# Editing a minibinder along the strands of a lipocalin-like domain

The binder covers a stretch of β-sheet on a lipocalin-like domain-containing protein from a Marinimicrobia bacterium. This surface offers a strand edge available for backbone pairing, several aromatic side chains beside it, and polar loops at either end. The 74-residue minibinder lays its second strand along that edge and flanks it with two helices.

Target sequence: MRVVNGNWLMVACMLIFWNCVGPEDPIDGLLDDLPAVVNTVDAFTFNLKGNNYSFEEEYTLSMKPDSNSVLTTSLIVTNWSGNDTSRIFMMNSGDTTYSWFQITGNLTYSSIDSLTADAKYYPTKLLFEGIGFSGIMQFSLFKK

Starting binder: DRRYYLYDIRVDYGGRTAKYFINTSDDEEFVERHIERLREEFEDGEIEVDRKEVAEDERDEEFEAMRREAEEEQ

Folding the sequences together gives this model.
């Protein structure tokens, strides 16, 4: 036995990961404390059902907005029962936060933003900070 | 008795138009913080705030109607 292939660890992890991820049948399609994330060139979504869940997740967006883009943002919080503030930060390419949300209760928020040449408002990265989050958090960002 | 409000906030500056639709019955501070942030960021920008009271069983439908209308204007 002379050959040890380091790629076996990567392959084994991928296989275990795929086998551990199966369809569950909760009413809303979400498992506790397990975010469901989509990150494409036209859409980012982050959906979380939390049960006193504390977390920090950073995502580099695949979308590339420009001065002709229209961005639609949505944040929906339901069944909120937390005692601490959870936050979402929207950051531009300079790692500067230009928009943020402080989650302190149930909320329905939506925005439509027609961009200009001012790249300060072009999202490149999102940071999700949960502090004992309990409830359902649904965030989306679409680019047209 | 809990009151439900829908907010329709429009910001116009430098050719940029952004509209914000907010429905929060539990946290009027969220709306106040959001408006204050807009006023700080766009100092003398054109910010219009419209607020209306809605019935609990109508708020989701009214919210989507407002959002859909704004999307059609884009």
């Amino acid at each position: 036995m002379r050959v040890v292939n380091g790629n076996w660890l990567m392959v084994a992890c991928m296989l275990i990961f795929w086998n551990c991820v199966g369809p569950e049948d909760p009413i809303d399609g979400l498992l506790d404390d397990l975010p469901a994330v989509v990150n494409t060139v036209d859409a980012f979504t982050f959906n979380l059902k939390g049960n006193n869940y504390s977390f920090e997740e950073e995502y580099t967006l695949s979308m590339k907005p420009d001065s002709n883009s229209v961005l639609t943002t949505s944040l929906i919080v339901t069944n909120w029962s937390g005692n601490d503030t959870s936050r979402i930060f929207m950051m531009n390419s300079g790692d500067t936060t230009y928009s943020w949300f402080q989650i302190t209760g149930n909320l329905t928020y939506s925005s439509i933003d027609s961009l200009t040449a001012d790249a300060k408002y072009y999202p490149t990265k999102l940071l999700f900070e949960g502090i004992g989050f309990s409830g359902i958090m649904q965030f989306s960002l679409f680019k047209k | 008795d809990r009151r439900y409000y829908l907010y329709d906030i429009r910001v116009d500056y430098g050719g940029r138009t952004a509209k914000y639709f907010i429905n929060t019955s539990d946290d009027e501070e969220f709306v106040e913080r959001h408006i204050e942030r807009l006023r700080e960021e766009f100092e003398d920008g054109e910010i219009e705030v419209d607020r209306k009271e809605v019935a609990e069983d109508e708020r989701d439908e009214e919210f989507e109607a407002m959002r859909r209308e704004a999307e059609e204007e884009q």

The structures described here, like every rise, fall or tie in rank, are computational estimates rather than measurements. Each mutant is made from the best design so far, called the template, and compared with it. All edits are to the binder.

## 1. Asp26 to Lys

Changing Asp26 to Lys gives a mutant that ranks far lower than the starting design. Asp26 sits in a binder loop and hydrogen-bonds to target Asn106. Reversing the charge and lengthening the side chain may spoil that fit, but the mutant has no reliable pose in which to check. Asp26 stays.

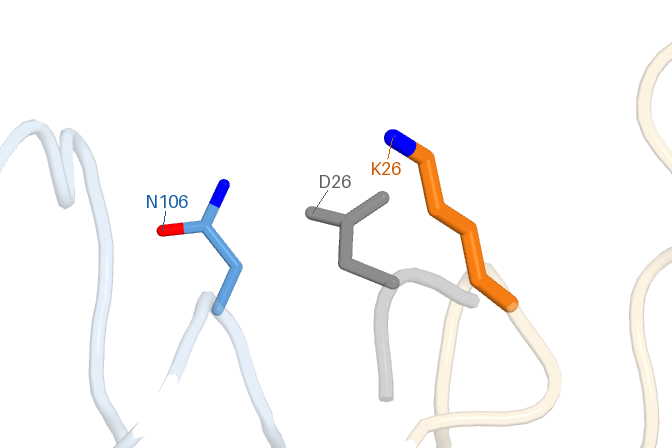
Asp26 to Lys beside target Asn106, with the old side chain in gray, the new one in orange and the target in blue. Each close-up shows one of several predicted models, with close polar atoms joined by dashes; the text goes by what most predictions agree on, which may be fewer bonds.

## 2. Tyr20 to His, Glu61 to Ala

With Tyr20 to His and Glu61 to Ala, the design ranks higher. On the pairing strand, Tyr20 rested against target Tyr109 and Ser111, whereas His20 pairs its backbone with target Ile112. The strand seems to slip by one residue: binder Ala18 now pairs with target Ser114, and binder Lys19 takes over from Arg16 in a salt bridge to target Asp113.

Position 61, in the second helix, has no lasting target contact in either form. His20 is thus the likelier cause, though it is not isolated. Both edits enter the template.

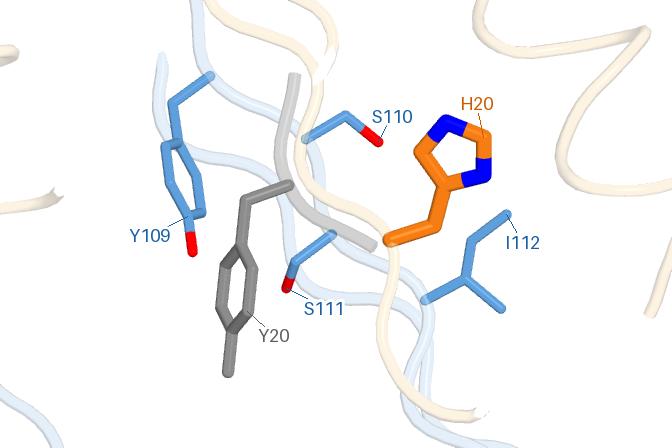
Tyr20 to His, with target Tyr109, Ser110, Ser111 and Ile112.

## 3. Ile22 to Lys, Asn23 to Leu, Arg67 to Met

The mutant combining Ile22 to Lys, Asn23 to Leu and Arg67 to Met ranks far lower. On the strand, position 22 still pairs with target Ser110 and position 23 still touches target Tyr109. In the second helix, Met67 keeps the contact with target Ser110 and adds Ile112. Farther along, however, the strand loses its backbone bonds to target Ile112 and Ser114 and its salt bridge to Asp113. That loosening may explain the drop, and none of the edits is kept.

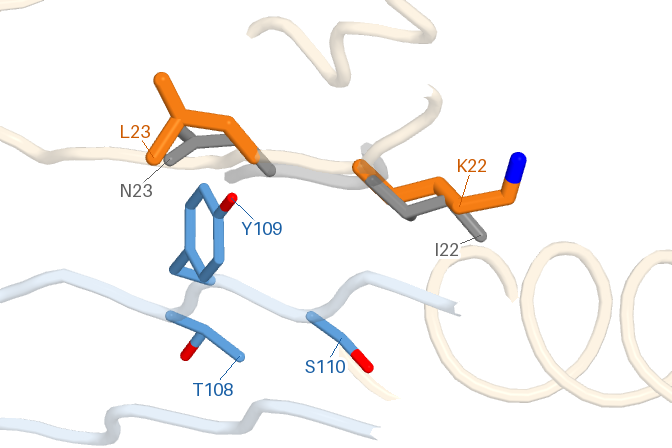
Ile22 to Lys and Asn23 to Leu, opposite target Thr108, Tyr109 and Ser110.

## 4. Lys19 to Tyr, Glu64 to Arg

Lys19 to Tyr together with Glu64 to Arg ranks far below the template. Lys19 lay against target Tyr121 and formed a salt bridge with Asp113, while the neutral tyrosine only grazes target Ser111 and Ile112. Binder Asp26 also loses its backbone bond to target Asn106. Helix position 64 has no persistent target contact before or after, so suspicion falls mainly on Tyr19. The template is unchanged.

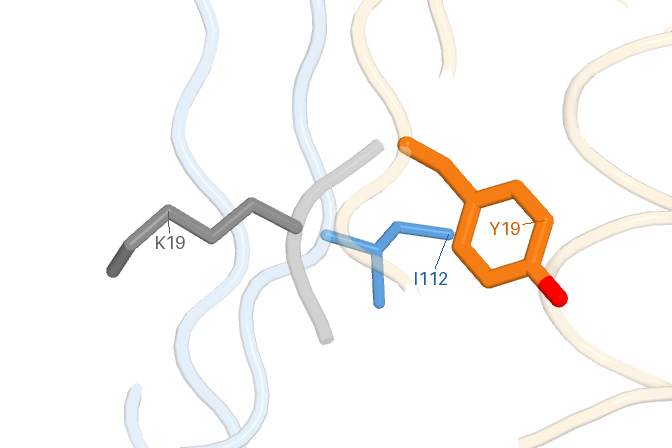
Lys19 to Tyr near target Ile112, with the old binder laid onto the new pose.

## 5. Asp27 to His

On its own, Asp27 to His ranks far lower. The loop aspartate nestled against target Thr104 and hydrogen-bonded to it, but histidine finds no stable partner. The pose shifts, and binder Lys19 loses its salt bridge to target Asp113. A compact hydrogen-bond acceptor probably suits the threonine hydroxyl better than a ring does, and the template retains Asp27.

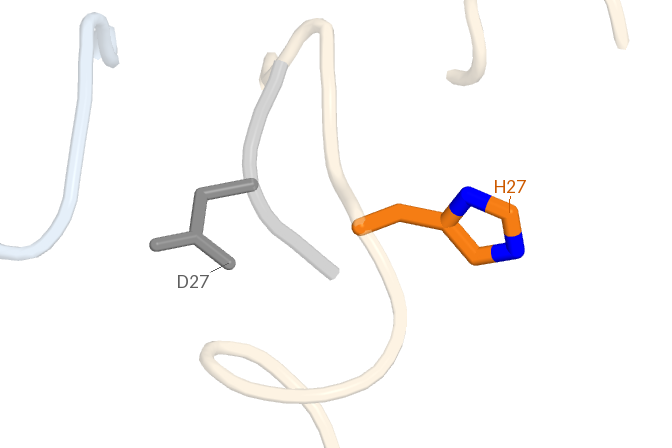
Asp27 to His, with the old binder laid onto the new pose and no target residue near enough to draw.

## 6. Lys19 to Arg, Asp26 to His, Glu71 to Phe

A far lower rank follows from Lys19 to Arg, Asp26 to His and Glu71 to Phe. In the template, Lys19 bridges to target Asp113, Asp26 holds target Asn106, and Glu71 in the second helix leans on target Ile112. The mutant cannot be placed with confidence, so its contacts are unknown and it is dropped. Mutant 1 also lost a dependable pose when Asp26 was replaced, which hints at a shared cause.

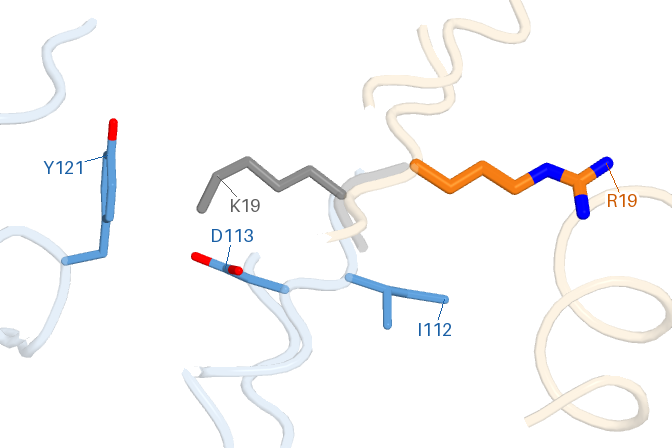
Lys19 to Arg with target Ile112, Asp113 and Tyr121, the mutant laid onto the earlier design's pose.

## 7. Lys19 to Arg

Lys19 to Arg alone ranks lower. Arginine keeps the positive charge but gives up the salt bridge to target Asp113 and the packing against Tyr121, pairing its backbone with target Ile112 instead. Its broader tip may fit this arrangement less well than lysine, which stays. The fall is smaller than in mutant 6, suggesting that His26, Phe71 or both added to the damage there.

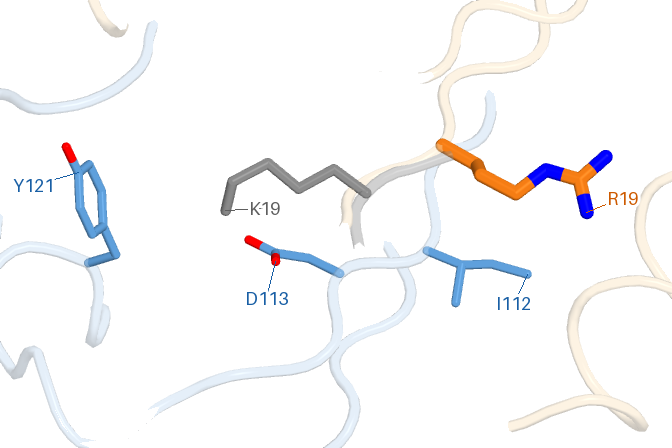
Lys19 to Arg among target Ile112, Asp113 and Tyr121.

## 8. Glu41 to Arg

The Glu41 to Arg mutant ranks higher. At the end of the first helix, Glu41 formed a salt bridge with target Lys120 and a hydrogen bond with Tyr121. Arg41 still lies against that tyrosine but bridges to target Asp113. The pose shifts: binder Lys19 releases Asp113 and pairs with target Ile112, while binder His20 hydrogen-bonds to target Tyr109.

Mutants 5 and 7 showed a similar strand rearrangement and ranked lower. The difference here may be that Asp113 receives a new positive partner. Arg41 joins the template.

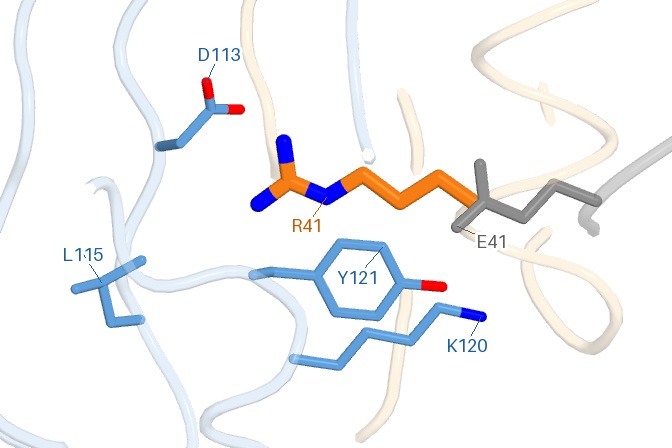
Glu41 to Arg, with target Asp113, Leu115, Lys120 and Tyr121.

## 9. Ala70 to Ile

After Ala70 to Ile, the design ranks far lower. Near the end of the second helix, alanine only brushed target Ile112. Isoleucine packs against it, and binder Gln74 reaches target Val70, but binder Arg67 and Glu71 lose their respective contacts with target Ser110 and Ile112. The branched side chain may prop the helix out of position, outweighing the new hydrophobic contact. Ala70 is retained.

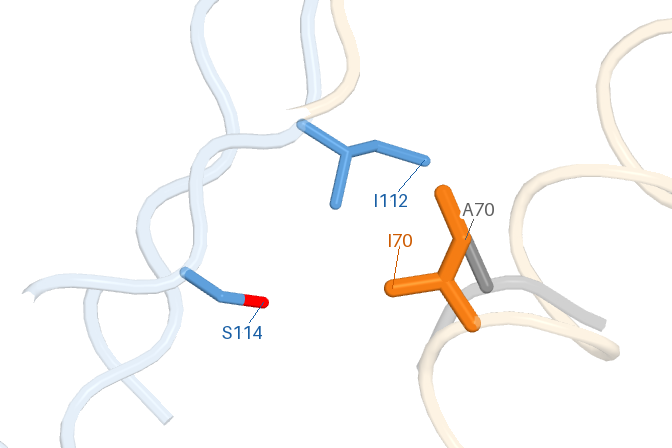
Ala70 to Ile near target Ile112 and Ser114, with the old binder laid onto the new pose.

## 10. Tyr13 to Phe, Arg41 to His

Making both Tyr13 to Phe and Arg41 to His sends the rank far lower. Tyr13, on the first strand, hydrogen-bonded to the backbone of target Ser114 and touched Thr116, while Arg41 engaged target Asp113 and Tyr121. No trustworthy pose emerges for the mutant. Phenylalanine lacks the hydroxyl, and histidine is shorter than arginine and mostly neutral, so either edit could remove a polar anchor. Neither is kept.

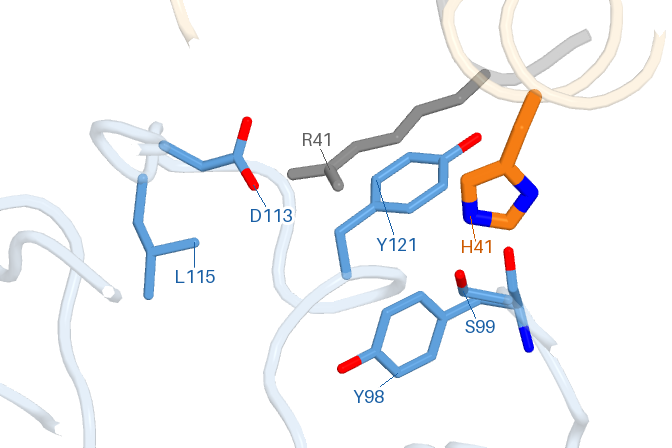
Arg41 to His with target Tyr98, Ser99, Asp113, Leu115 and Tyr121, the mutant laid onto the earlier design's pose.

## 11. Arg33 to His

Arg33 to His ranks higher than the template and replaces it. From the first helix, arginine touched and hydrogen-bonded to target Gln102. Histidine stays against Gln102 and also meets target Trp100, through both packing and a hydrogen bond. A compact polar ring appears to suit this spot beside the indole, even though binder Ile22 loses its packing against target Tyr109.

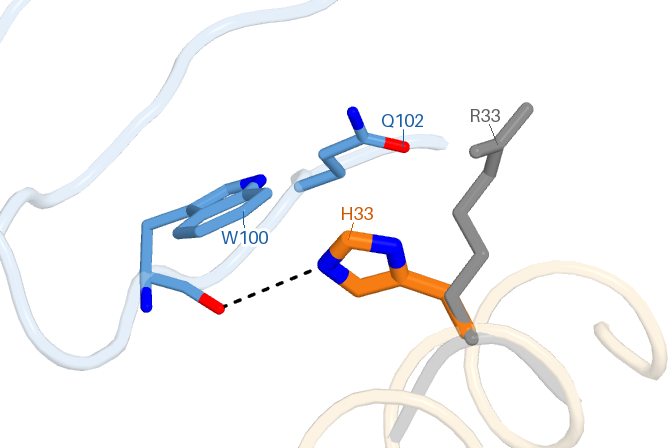
Arg33 to His beside target Trp100 and Gln102.

## 12. Tyr4 to Trp, Arg37 to Gln, Asp50 to Lys

Together, Tyr4 to Trp, Arg37 to Gln and Asp50 to Lys rank higher. Loop residue Tyr4 had no consistent target contact, but the larger Trp4 reaches target Asn106, and binder Thr24 gains a hydrogen bond to that residue's backbone. In the first helix, Gln37 preserves arginine's packing against target Trp100, adds Ser99 and hydrogen-bonds to the Trp100 backbone. Position 50, on the third strand, remains without a steady partner. Trp4 and Gln37 are both plausible contributors, though their effects cannot be separated. All three edits are carried forward.

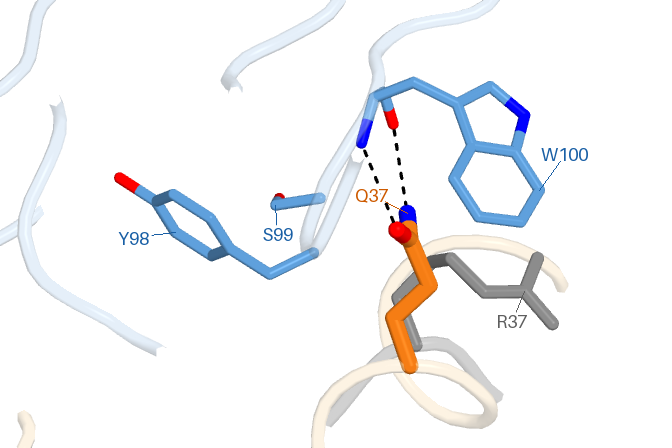
Arg37 to Gln, with target Tyr98, Ser99 and Trp100.

## 13. Ala18 to Val, Glu28 to Thr, Arg67 to Phe

This mutant carries Ala18 to Val, Glu28 to Thr and Arg67 to Phe, and it ranks lower. Strand position 18 skims target Ile112 and Asp113 either way, and helix position 28 makes no lasting contact. Arg67 touched target Ser110, whereas Phe67 also covers target Met14, Thr72 and Ile112. Meanwhile, binder Tyr13 loses its hydrogen bond to target Ser114, which may cost more than the wider packing gains. The template stands.

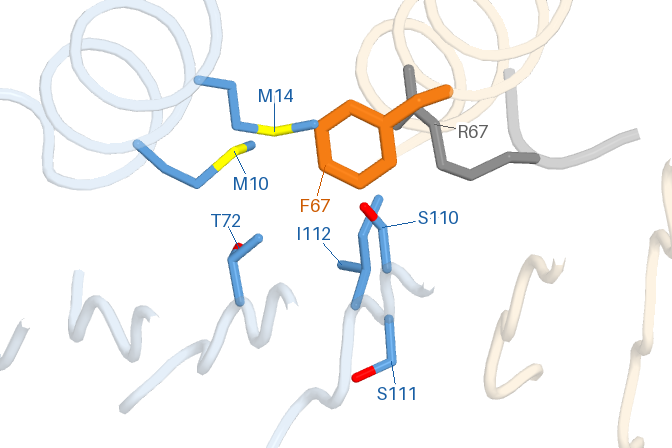
Arg67 to Phe among target Met10, Met14, Thr72, Ser110, Ser111 and Ile112.

## 14. Phe21 to Asp

With Phe21 to Asp, the rank is lower. Phe21, in the middle of the pairing strand, made a backbone bond with target Ser110. Asp21 instead hydrogen-bonds to target Tyr109 and Ser111 and rests on the tyrosine. Aspartate generally favors strands less than phenylalanine and is costly to bury, so the new polar contacts may be a poor exchange. Phe21 stays.

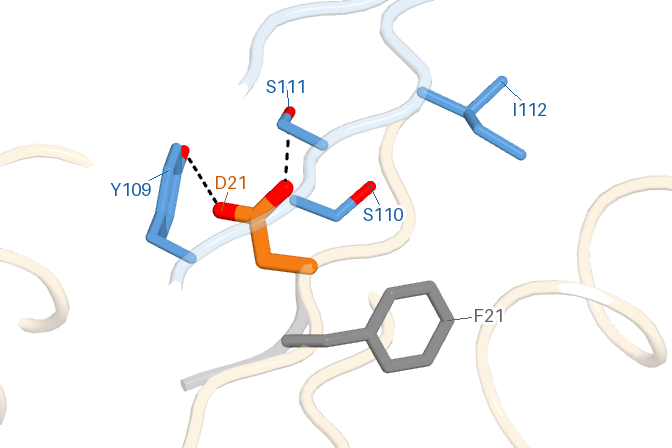
Phe21 to Asp, opposite target Tyr109, Ser110, Ser111 and Ile112.

## 15. Phe21 to Asp, Arg67 to Phe

Pairing Phe21 to Asp with Arg67 to Phe ranks far lower, and the template is kept. Here Asp21 preserves the backbone bond to target Ser110, Phe67 adds target Ile112 to the old Ser110 contact, and binder Ile22 settles against target Tyr109. The drop exceeds that of Asp21 alone, so Phe67 seems harmful in this setting. The contacts do not show why.

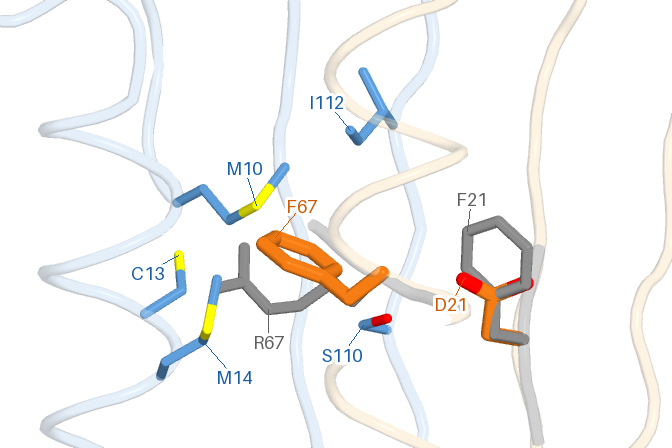
Arg67 to Phe and Phe21 to Asp with target Met10, Cys13, Met14, Ser110 and Ile112, the old binder laid onto the new pose.

## 16. Thr24 to Val, Arg67 to Phe

The design with Thr24 to Val and Arg67 to Phe ranks far lower and is set aside. Thr24, at the end of the pairing strand, hydrogen-bonded to the backbone of target Asn106. The binder now adopts a different pose, with Val24 paired to target Ser110 and position 67 moved from Ser110 to target Ile112. Valine resembles threonine but lacks its hydroxyl, whose loss may help the strand slide. Phe67 could also contribute.

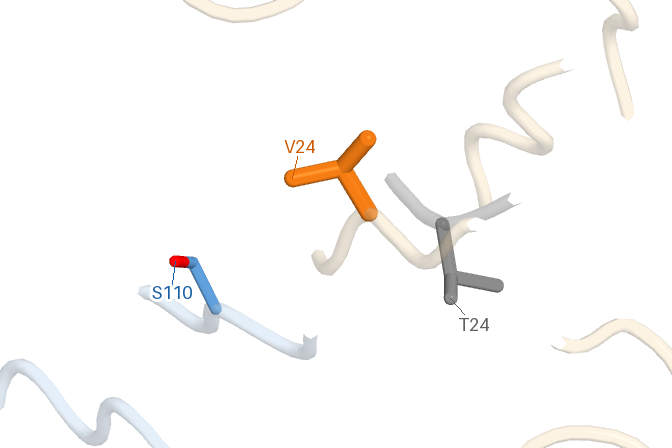
Thr24 to Val near target Ser110, with the old binder laid onto the new pose.

## 17. Ile22 to Val, Thr24 to Val, Arg67 to Phe

Ile22 to Val, Thr24 to Val and Arg67 to Phe leave the rank about level with the template. The pose again differs, with Val24 paired to target Ser110 and Phe67 against target Ile112. Ile22 only grazed target Thr108 and Tyr109, but Val22 pairs its backbone with Ile112. As the sole difference from mutant 16, Val22 accounts for the recovery in this background, perhaps because a smaller side chain lets the displaced strand settle. The template does not change.

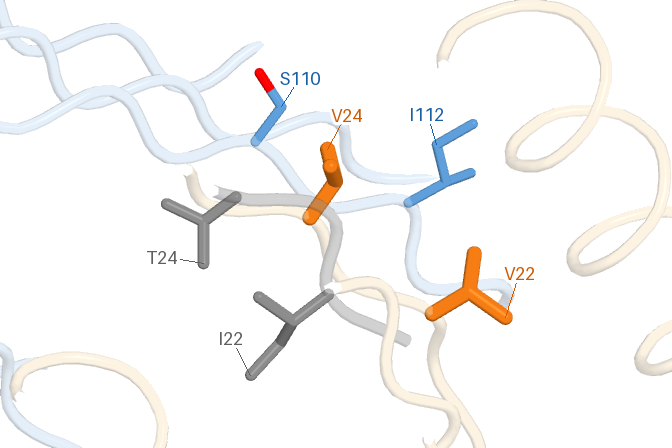
Thr24 to Val and Ile22 to Val near target Ser110 and Ile112, with the old binder laid onto the new pose.

## The final design

Mutant 12 is the best overall, ranking far higher than the start with a confidently predicted interface. It carries Tyr4 to Trp, Tyr20 to His, Arg33 to His, Arg37 to Gln, Glu41 to Arg, Asp50 to Lys and Glu61 to Ala.

Final binder: DRRWYLYDIRVDYGGRTAKHFINTSDDEEFVEHHIEQLRERFEDGEIEVKRKEVAEDERDAEFEAMRREAEEEQ

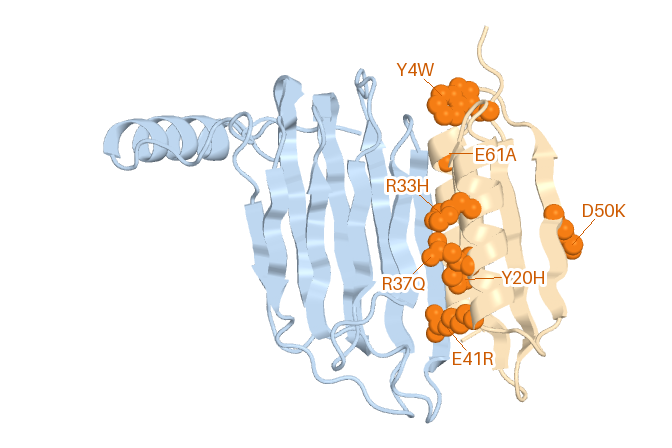
The whole final complex, with the target in pale blue, the binder in pale orange and side chains that differ from the start as orange spheres.

## What this target wants from a binder

The predictions favor a strand paired along the target's edge, with binder Lys19, Phe21 and Asn23 bonded through their backbones to target Ile112, Ser110 and Thr108. Polar anchors flank this pairing: binder Tyr13 meets target Ser114 at one end, and binder Thr24 and Asp27 meet target Asn106 and Thr104 at the other. Aspartate is preferred to the replacements tried at binder positions 26 and 27.

On the first helix, single edits support a long positive side chain at 41 for target Asp113 and a small polar ring at 33 for target Trp100. Binder Phe30 and His34 cover target Phe101 and Tyr109, and Phe63 lies across the target strand, though none of these was varied. Binder Trp4, His20 and Gln37 are favored only as parts of combined edits.

The predictions disfavor arginine at binder position 19, aspartate at 21 and isoleucine at 70. Extra hydrophobic contact from the second helix toward target Ile112 never produced a mutant that outranked its template. Better modelled binding appears to come from preserving the strand's anchors and matching the first helix to the acidic and aromatic residues it faces.